How does a small helical protein grip a surface that mixes greasy side chains, a glycine-rich stretch of helix and a scattering of glutamates? It has to cover the nonpolar parts closely without crowding them or stranding a charge away from water. Our target is an effector-binding transcription activator from Corynebacterium, and our binder is a 63-residue minibinder. Every structure and binding outcome here comes from computation, with no experimental measurement behind it.

The target sequence is: MEISEPFVFPAHVAIAIREDVPIVEVGDFFSRSYELLGEVLGRAQAVPVAVRGYYFSAPSATLDVTAAFVIDPAARTRVAELVPEYSSRGVEILEFAETRAIKTELTGGYEQLGGAWGEFCTLIARAGYEAGEWTCEDYLTMPSEVPVDEVRTDLYSAII

The starting binder is: MSRKEEIVQEIFDEVERNPDMTEEEVVEYARQFRDEFDDDEHEAVVFFVLFFWGFLQARRARQ

Predicted starting complex, target first:
Amino acid sequence: MEISEPFVFPAHVAIAIREDVPIVEVGDFFSRSYELLGEVLGRAQAVPVAVRGYYFSAPSATLDVTAAFVIDPAARTRVAELVPEYSSRGVEILEFAETRAIKTELTGGYEQLGGAWGEFCTLIARAGYEAGEWTCEDYLTMPSEVPVDEVRTDLYSAII
Amino acid sequence: MSRKEEIVQEIFDEVERNPDMTEEEVVEYARQFRDEFDDDEHEAVVFFVLFFWGFLQARRARQ
Repeated sequence: MEISEPFVFPAHVAIAIREDVPIVEVGDFFSRSYELLGEVLGRAQAVPVAVRGYYFSAPSATLDVTAAFVIDPAARTRVAELVPEYSSRGVEILEFAETRAIKTELTGGYEQLGGAWGEFCTLIARAGYEAGEWTCEDYLTMPSEVPVDEVRTDLYSAII
Repeated sequence: MSRKEEIVQEIFDEVERNPDMTEEEVVEYARQFRDEFDDDEHEAVVFFVLFFWGFLQARRARQ
């Protein structure tokens, strides 16, 4: 696996659902979360800039996971006006400050992600960088839209 | 805590107790419990235990 040089990851804003989820429920969590977030964006007449999963902690048997749609700045006000109607179901606005990050690019099905994260984390540490506040999966393709061997996922690790 | 959750916790605890496990050994340990999960659940267990294992390897590399 090849990892990038450190680069500046821009500040951005997402509509998101963040929960502590048992591992066996994580697939259902992402499915229901993106469905609800998609409803909000549909009502706001907005299209997501990116579809991502964020992790704010080391993995454990219960995961601190976040399903997120990155919001176009032009749509932020329309989206934010709807969020109060959905806040009891966990919908919130998340703001991400500009930070340094490292990237790796993956092609292939999601079954590769566990091993890829393991290698990515090891390579970052061997290069002498410290983990920052989050890691992220950026889903560039939908699995239903391409053959499984053409599925593209970018991994990012924020660094200090 | 459900039986599935207890098994997941045990898999994570074993990996944490055994820092010299290889990636292949981690996967093989998780596979011993394969019959306790459906296919999607077991794929998720393997995914996140490897992610956790990678985090542990990164921590050791900094020592």

The binder's third helix supplies most of the interface, helped by the first. Each variant is built on the best design so far, the incumbent, and compared with it. Mutations always refer to the binder.

How does A61L look for binding? Promising: predicted binding improves. Near the end of the third helix, alanine only grazes target A125, whereas leucine lies against both A125 and R126. The longer side chain probably buries more nonpolar surface, which even an arginine offers along its stem. This variant becomes the incumbent.

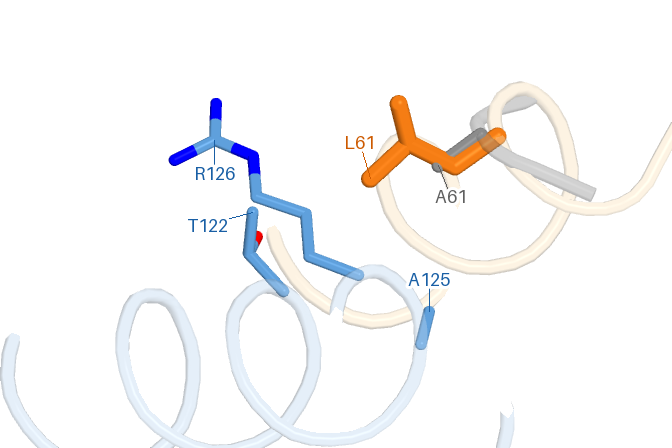
A61L beside target T122, A125 and R126, with the old side chain gray, the new one orange and the target's residues blue. In every panel, a dashed line is a polar contact in that particular model; the text counts only contacts that most of the models share.

If R62L, next door, were the only difference from the incumbent, would binding remain the same? Yes, it is predicted to stay about level. Arginine brushes target A125 and Y129; leucine settles against A125 and E130, while binder V8 loses target I23. The exchange seems to bring no net benefit, and R62 stays.

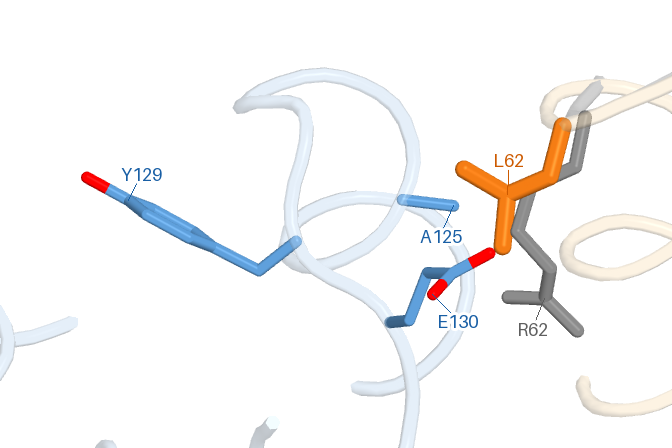
R62L with target A125, Y129 and E130.

Does binding survive F52E intact? No, in the model it weakens sharply. Phenylalanine, midway along the third helix, rests on P59 in a target loop, and glutamate hardly reaches that proline. Aromatic rings pair well with proline, so the likely cost is losing that pairing and putting a charge in nonpolar surroundings. F52 is kept.

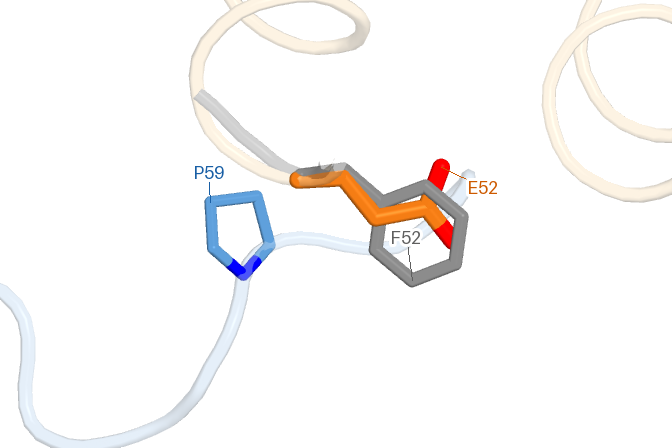
F52E with target P59.

Are L50I, G54A and Q57I together expected to increase affinity? No; a large decrease is expected, and the binder cannot be placed reliably. In the incumbent, L50 covers target G114 and G115, G54 lightly meets G118, C121 and T122, and Q57 skims T122. Helices can approach closely at glycines, so a new methyl or altered branching might hold them apart, but no mutation can be blamed individually. None is kept.

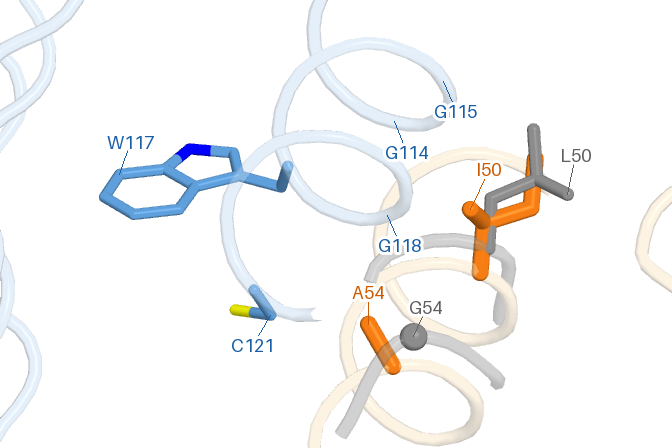
L50I and G54A with target G114, G115, W117, G118 and C121.

Should the F47T variant bind worse than the incumbent? No, the prediction is about the same. Phenylalanine touches target L113, G114 and W117, and the smaller threonine retains L113 and G114. Reaching W117 from this position appears dispensable, but with nothing gained, F47 remains.

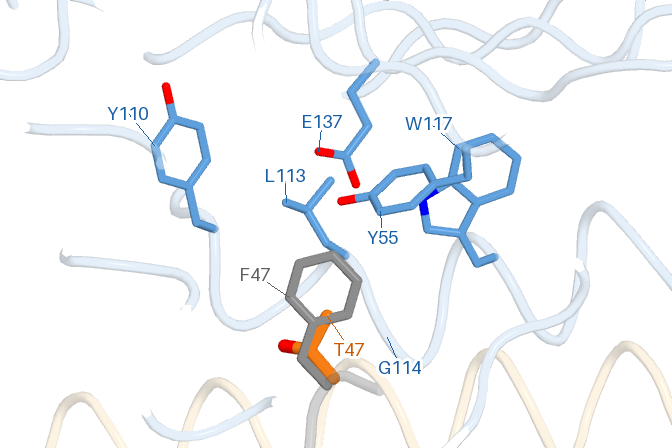
F47T with target L113, G114, W117 and their neighbors.

What are the prospects for E41Y? Poor; computed binding deteriorates badly. Both side chains lie against target V24 from the start of the third helix. Elsewhere, binder W53 gains target G118, but E5 and V8 lose target P22 and I23. Perhaps the bulky ring disturbs the seating of the first helix. We keep E41.

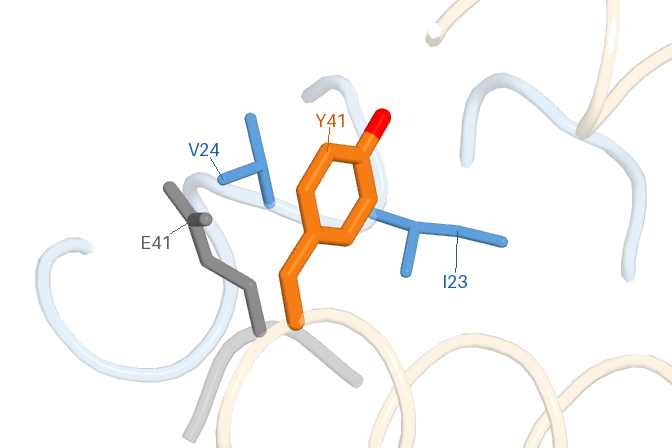
E41Y with target I23 and V24.

If E5R, E41R and F55L were the only differences, would binding remain the same? No, it is predicted to fall steeply. R5, in the first helix, stays on target P22 and removes a like-charge pairing with E25. R41 stays on target V24 and adds a salt bridge to D28, while L55 keeps target A58 and reaches C121. These look like gains, although binder F51 loses target C121 and F52 loses P59. The contacts do not single out a cause, and the incumbent stands.

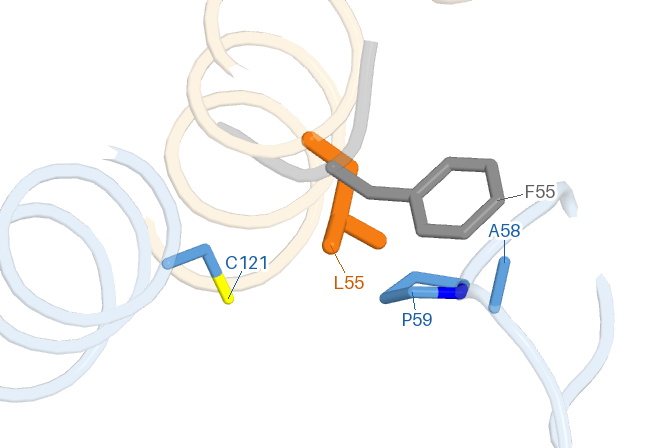
F55L with target A58, P59 and C121.

Does binding come through F48Y intact? Yes, and it is predicted to improve. This third-helix ring nestles among target I23, V26, Y55 and L63. Tyrosine keeps them all and adds a hydrogen bond to target Y55. A hydroxyl in greasy surroundings generally needs a partner, and finding one plausibly explains the gain. Y48 joins the incumbent.

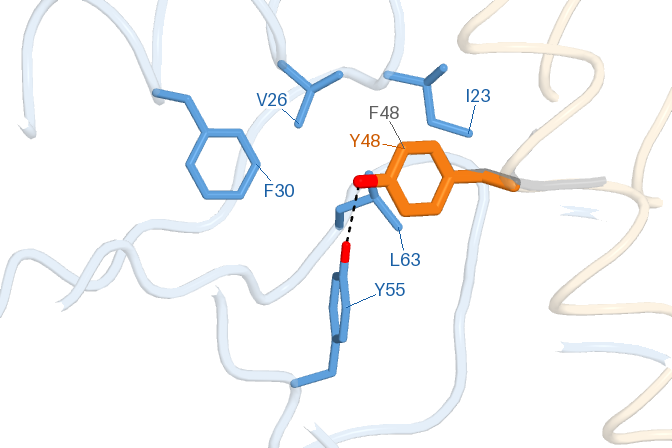
F48Y with target I23, V26, F30, Y55 and L63.

Is the combination of E43L, Y48F and F51M expected to raise affinity? No; a large drop is expected. L43 still touches target E111 and relieves a like-charge pairing, but gives up a hydrogen bond to its backbone. F48 surrenders the bond to target Y55, and M51 keeps target Y55, P59 and W117 but loses C121. Binder F52 also slips off P59. Undoing F48Y probably contributes, though we cannot apportion the loss. All are discarded.

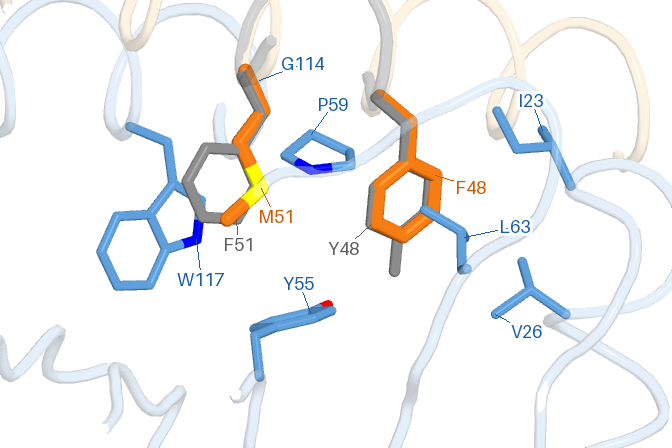
Y48F and F51M with target I23, V26, Y55, P59, L63, G114 and W117.

Should a variant carrying L50K, G54S and L61K bind worse than the incumbent? Yes, far worse by prediction, with no dependable arrangement of the complex. Lysines replace the leucines that cover target G114 and G115 and target A125 and R126, and serine enlarges the glycine facing target G118. Buried charge, repulsion from R126 or crowding could each be responsible. The incumbent is unchanged.

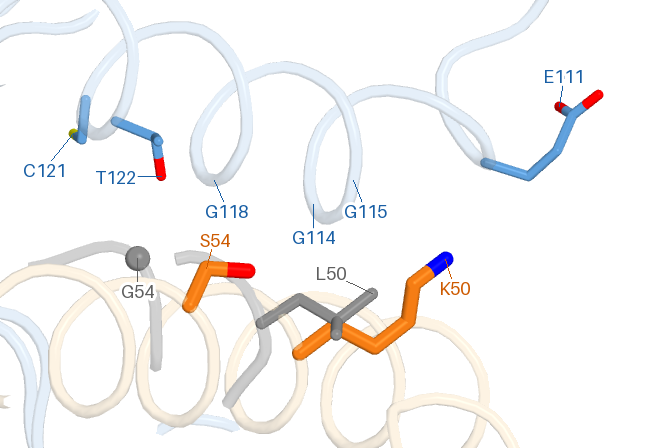
L50K and G54S with target E111, G114, G115, G118, C121 and T122.

How do F51W, F55Y and Q57E look together? Promising: modelled binding improves. W51 keeps target Y55, P59 and W117, loses C121, and gains a backbone-to-backbone hydrogen bond with G114. Binder Y55 holds target A58 but releases P59, and E57 sits more firmly on target T122 than glutamine does. Some contacts disappear elsewhere, including binder E43's hydrogen bond. A snugger fit of the third helix may be the explanation, but the credit belongs to the set, which passes into the incumbent.

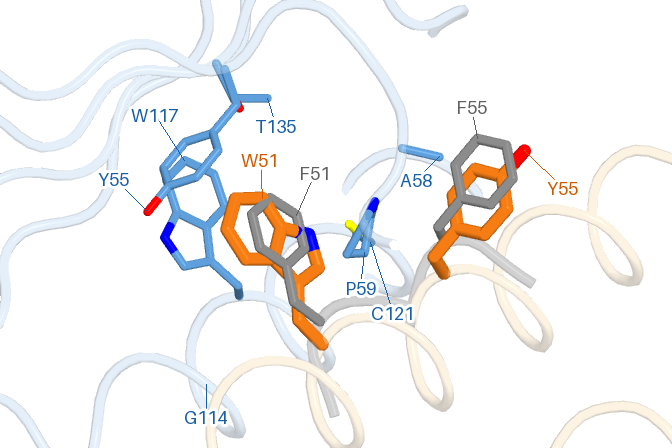
F51W and F55Y with target Y55, A58, P59, G114, W117, C121 and T135.

With V8F as the only difference, would binding remain the same? No, the computed decrease is large. Valine, in the first helix, touches target I23 and A61, and phenylalanine adds V24. Yet binder Y48 loses its hydrogen bond to target Y55, and F47 loses W117. The ring may act as a wedge, gaining a contact locally while unsettling the center. V8 stays.

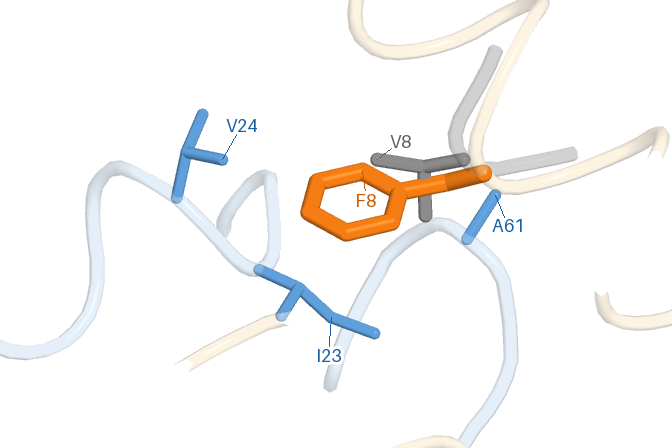
V8F with target I23, V24 and A61.

Does binding survive A58S intact? Yes, essentially intact in the model. Binder A58, late in the third helix, touches target C121; serine keeps this and adds T122. There seems to be room for a hydroxyl but no reward for it, so alanine remains.

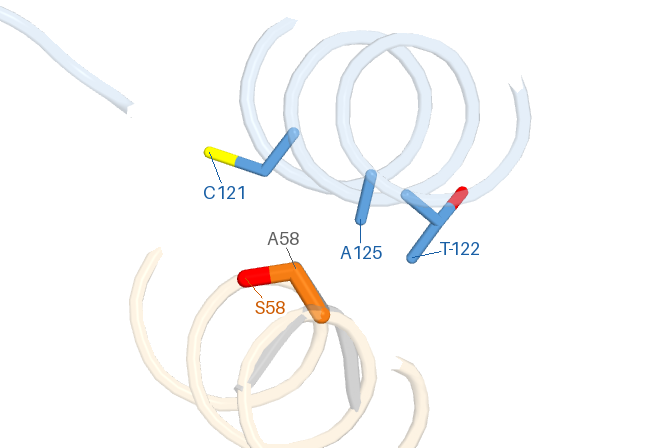
A58S with target C121, T122 and A125.

Is W51A expected to increase affinity? No; a decrease is expected. Alanine retains only target P59, losing Y55, W117 and the backbone hydrogen bond to G114. Removing the indole presumably leaves a gap and lets the helix shift. This supports a large side chain here, without showing that tryptophan beats phenylalanine. W51 is kept.

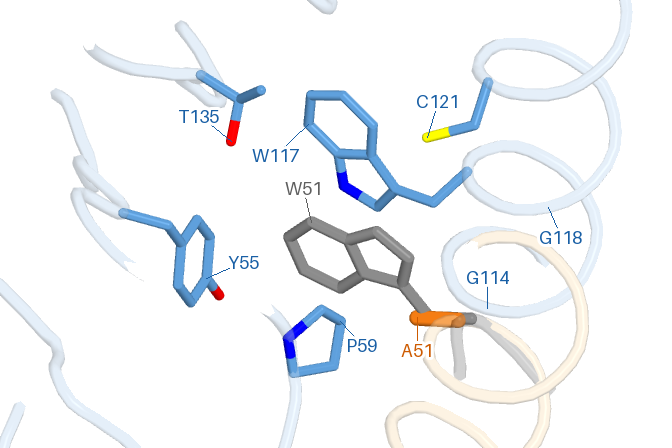
W51A with target Y55, P59, G114, W117 and their neighbors.

Should E41Y, now placed on the current incumbent, bind worse than that design? Yes, the prediction is much worse. Tyrosine again keeps target V24, but binder F37 loses that valine, and E5 once more loses target P22. Seeing this on both backgrounds suggests that the ring disturbs its neighbors' packing. E41 stays.

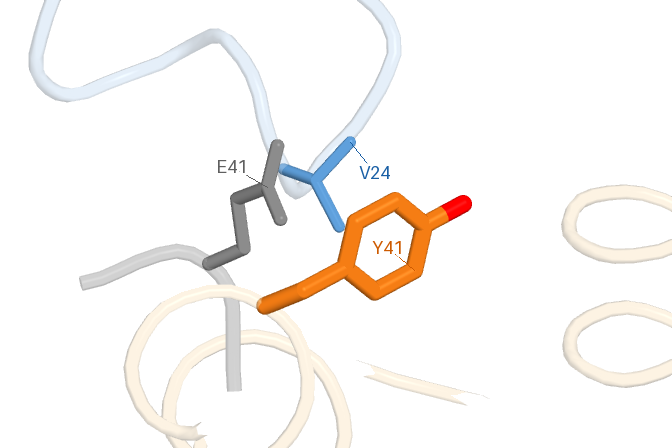
E41Y with target V24.

How does R62K look for binding? Unremarkable, with predicted binding about unchanged. In this incumbent, arginine rests on target A125 and hydrogen-bonds to the backbone of Y129, and lysine does both as well. Since leucine is also tolerated, this end of the helix seems undemanding. R62 remains.

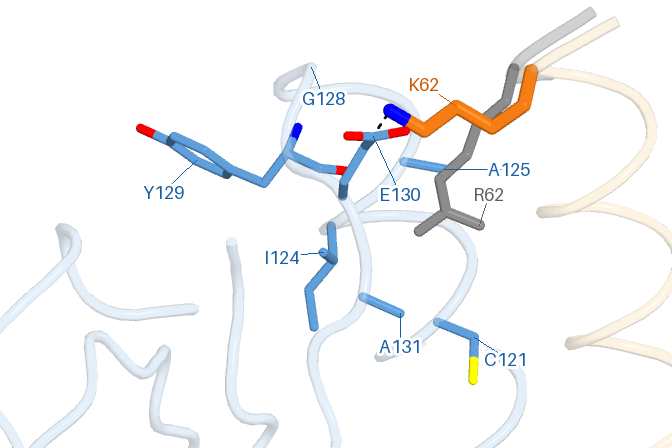
R62K with target A125, Y129 and surrounding residues.

The best design overall therefore carries F48Y, F51W, F55Y, Q57E and A61L. It is predicted to bind far better than the starting binder, and its interface is modelled with confidence.

Its sequence is: MSRKEEIVQEIFDEVERNPDMTEEEVVEYARQFRDEFDDDEHEAVVFYVLWFWGYLEARRLRQ

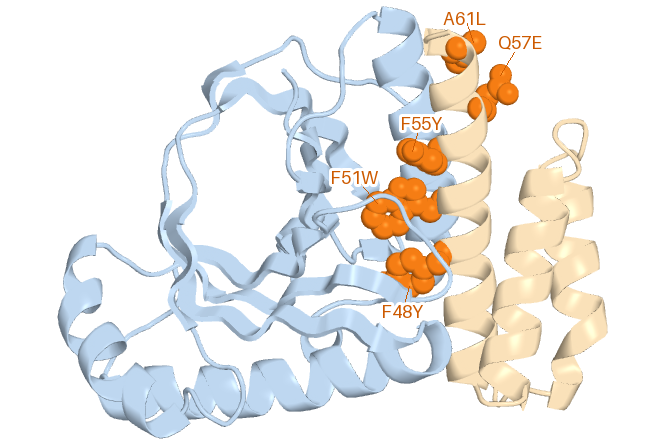
The whole final complex, with the target pale blue, the binder pale orange and the side chains that differ from the start as orange spheres.

So what does this target want from a binder? The predictions favor an aromatic center on the third helix: tyrosine at 48, tucked among nonpolar residues and hydrogen-bonded to target Y55; a large ring at 51 against target Y55, P59 and W117; and phenylalanine at 52 on target P59. They also favor leucine at 61, covering target A125 and R126. Binder Y55 and E57 are supported only in company with W51, while positions 47, 58 and 62 tolerate the substitutions tried.

The same predictions argue against a negative charge at binder position 52, a stub at 51, and bulky rings at 8 or 41 near target I23 and V24. Keeping binder L50 and G54 against the target's glycine-rich helix is prudent, although neither is tested alone. An added contact or salt bridge is best judged by what happens to the rest of the interface.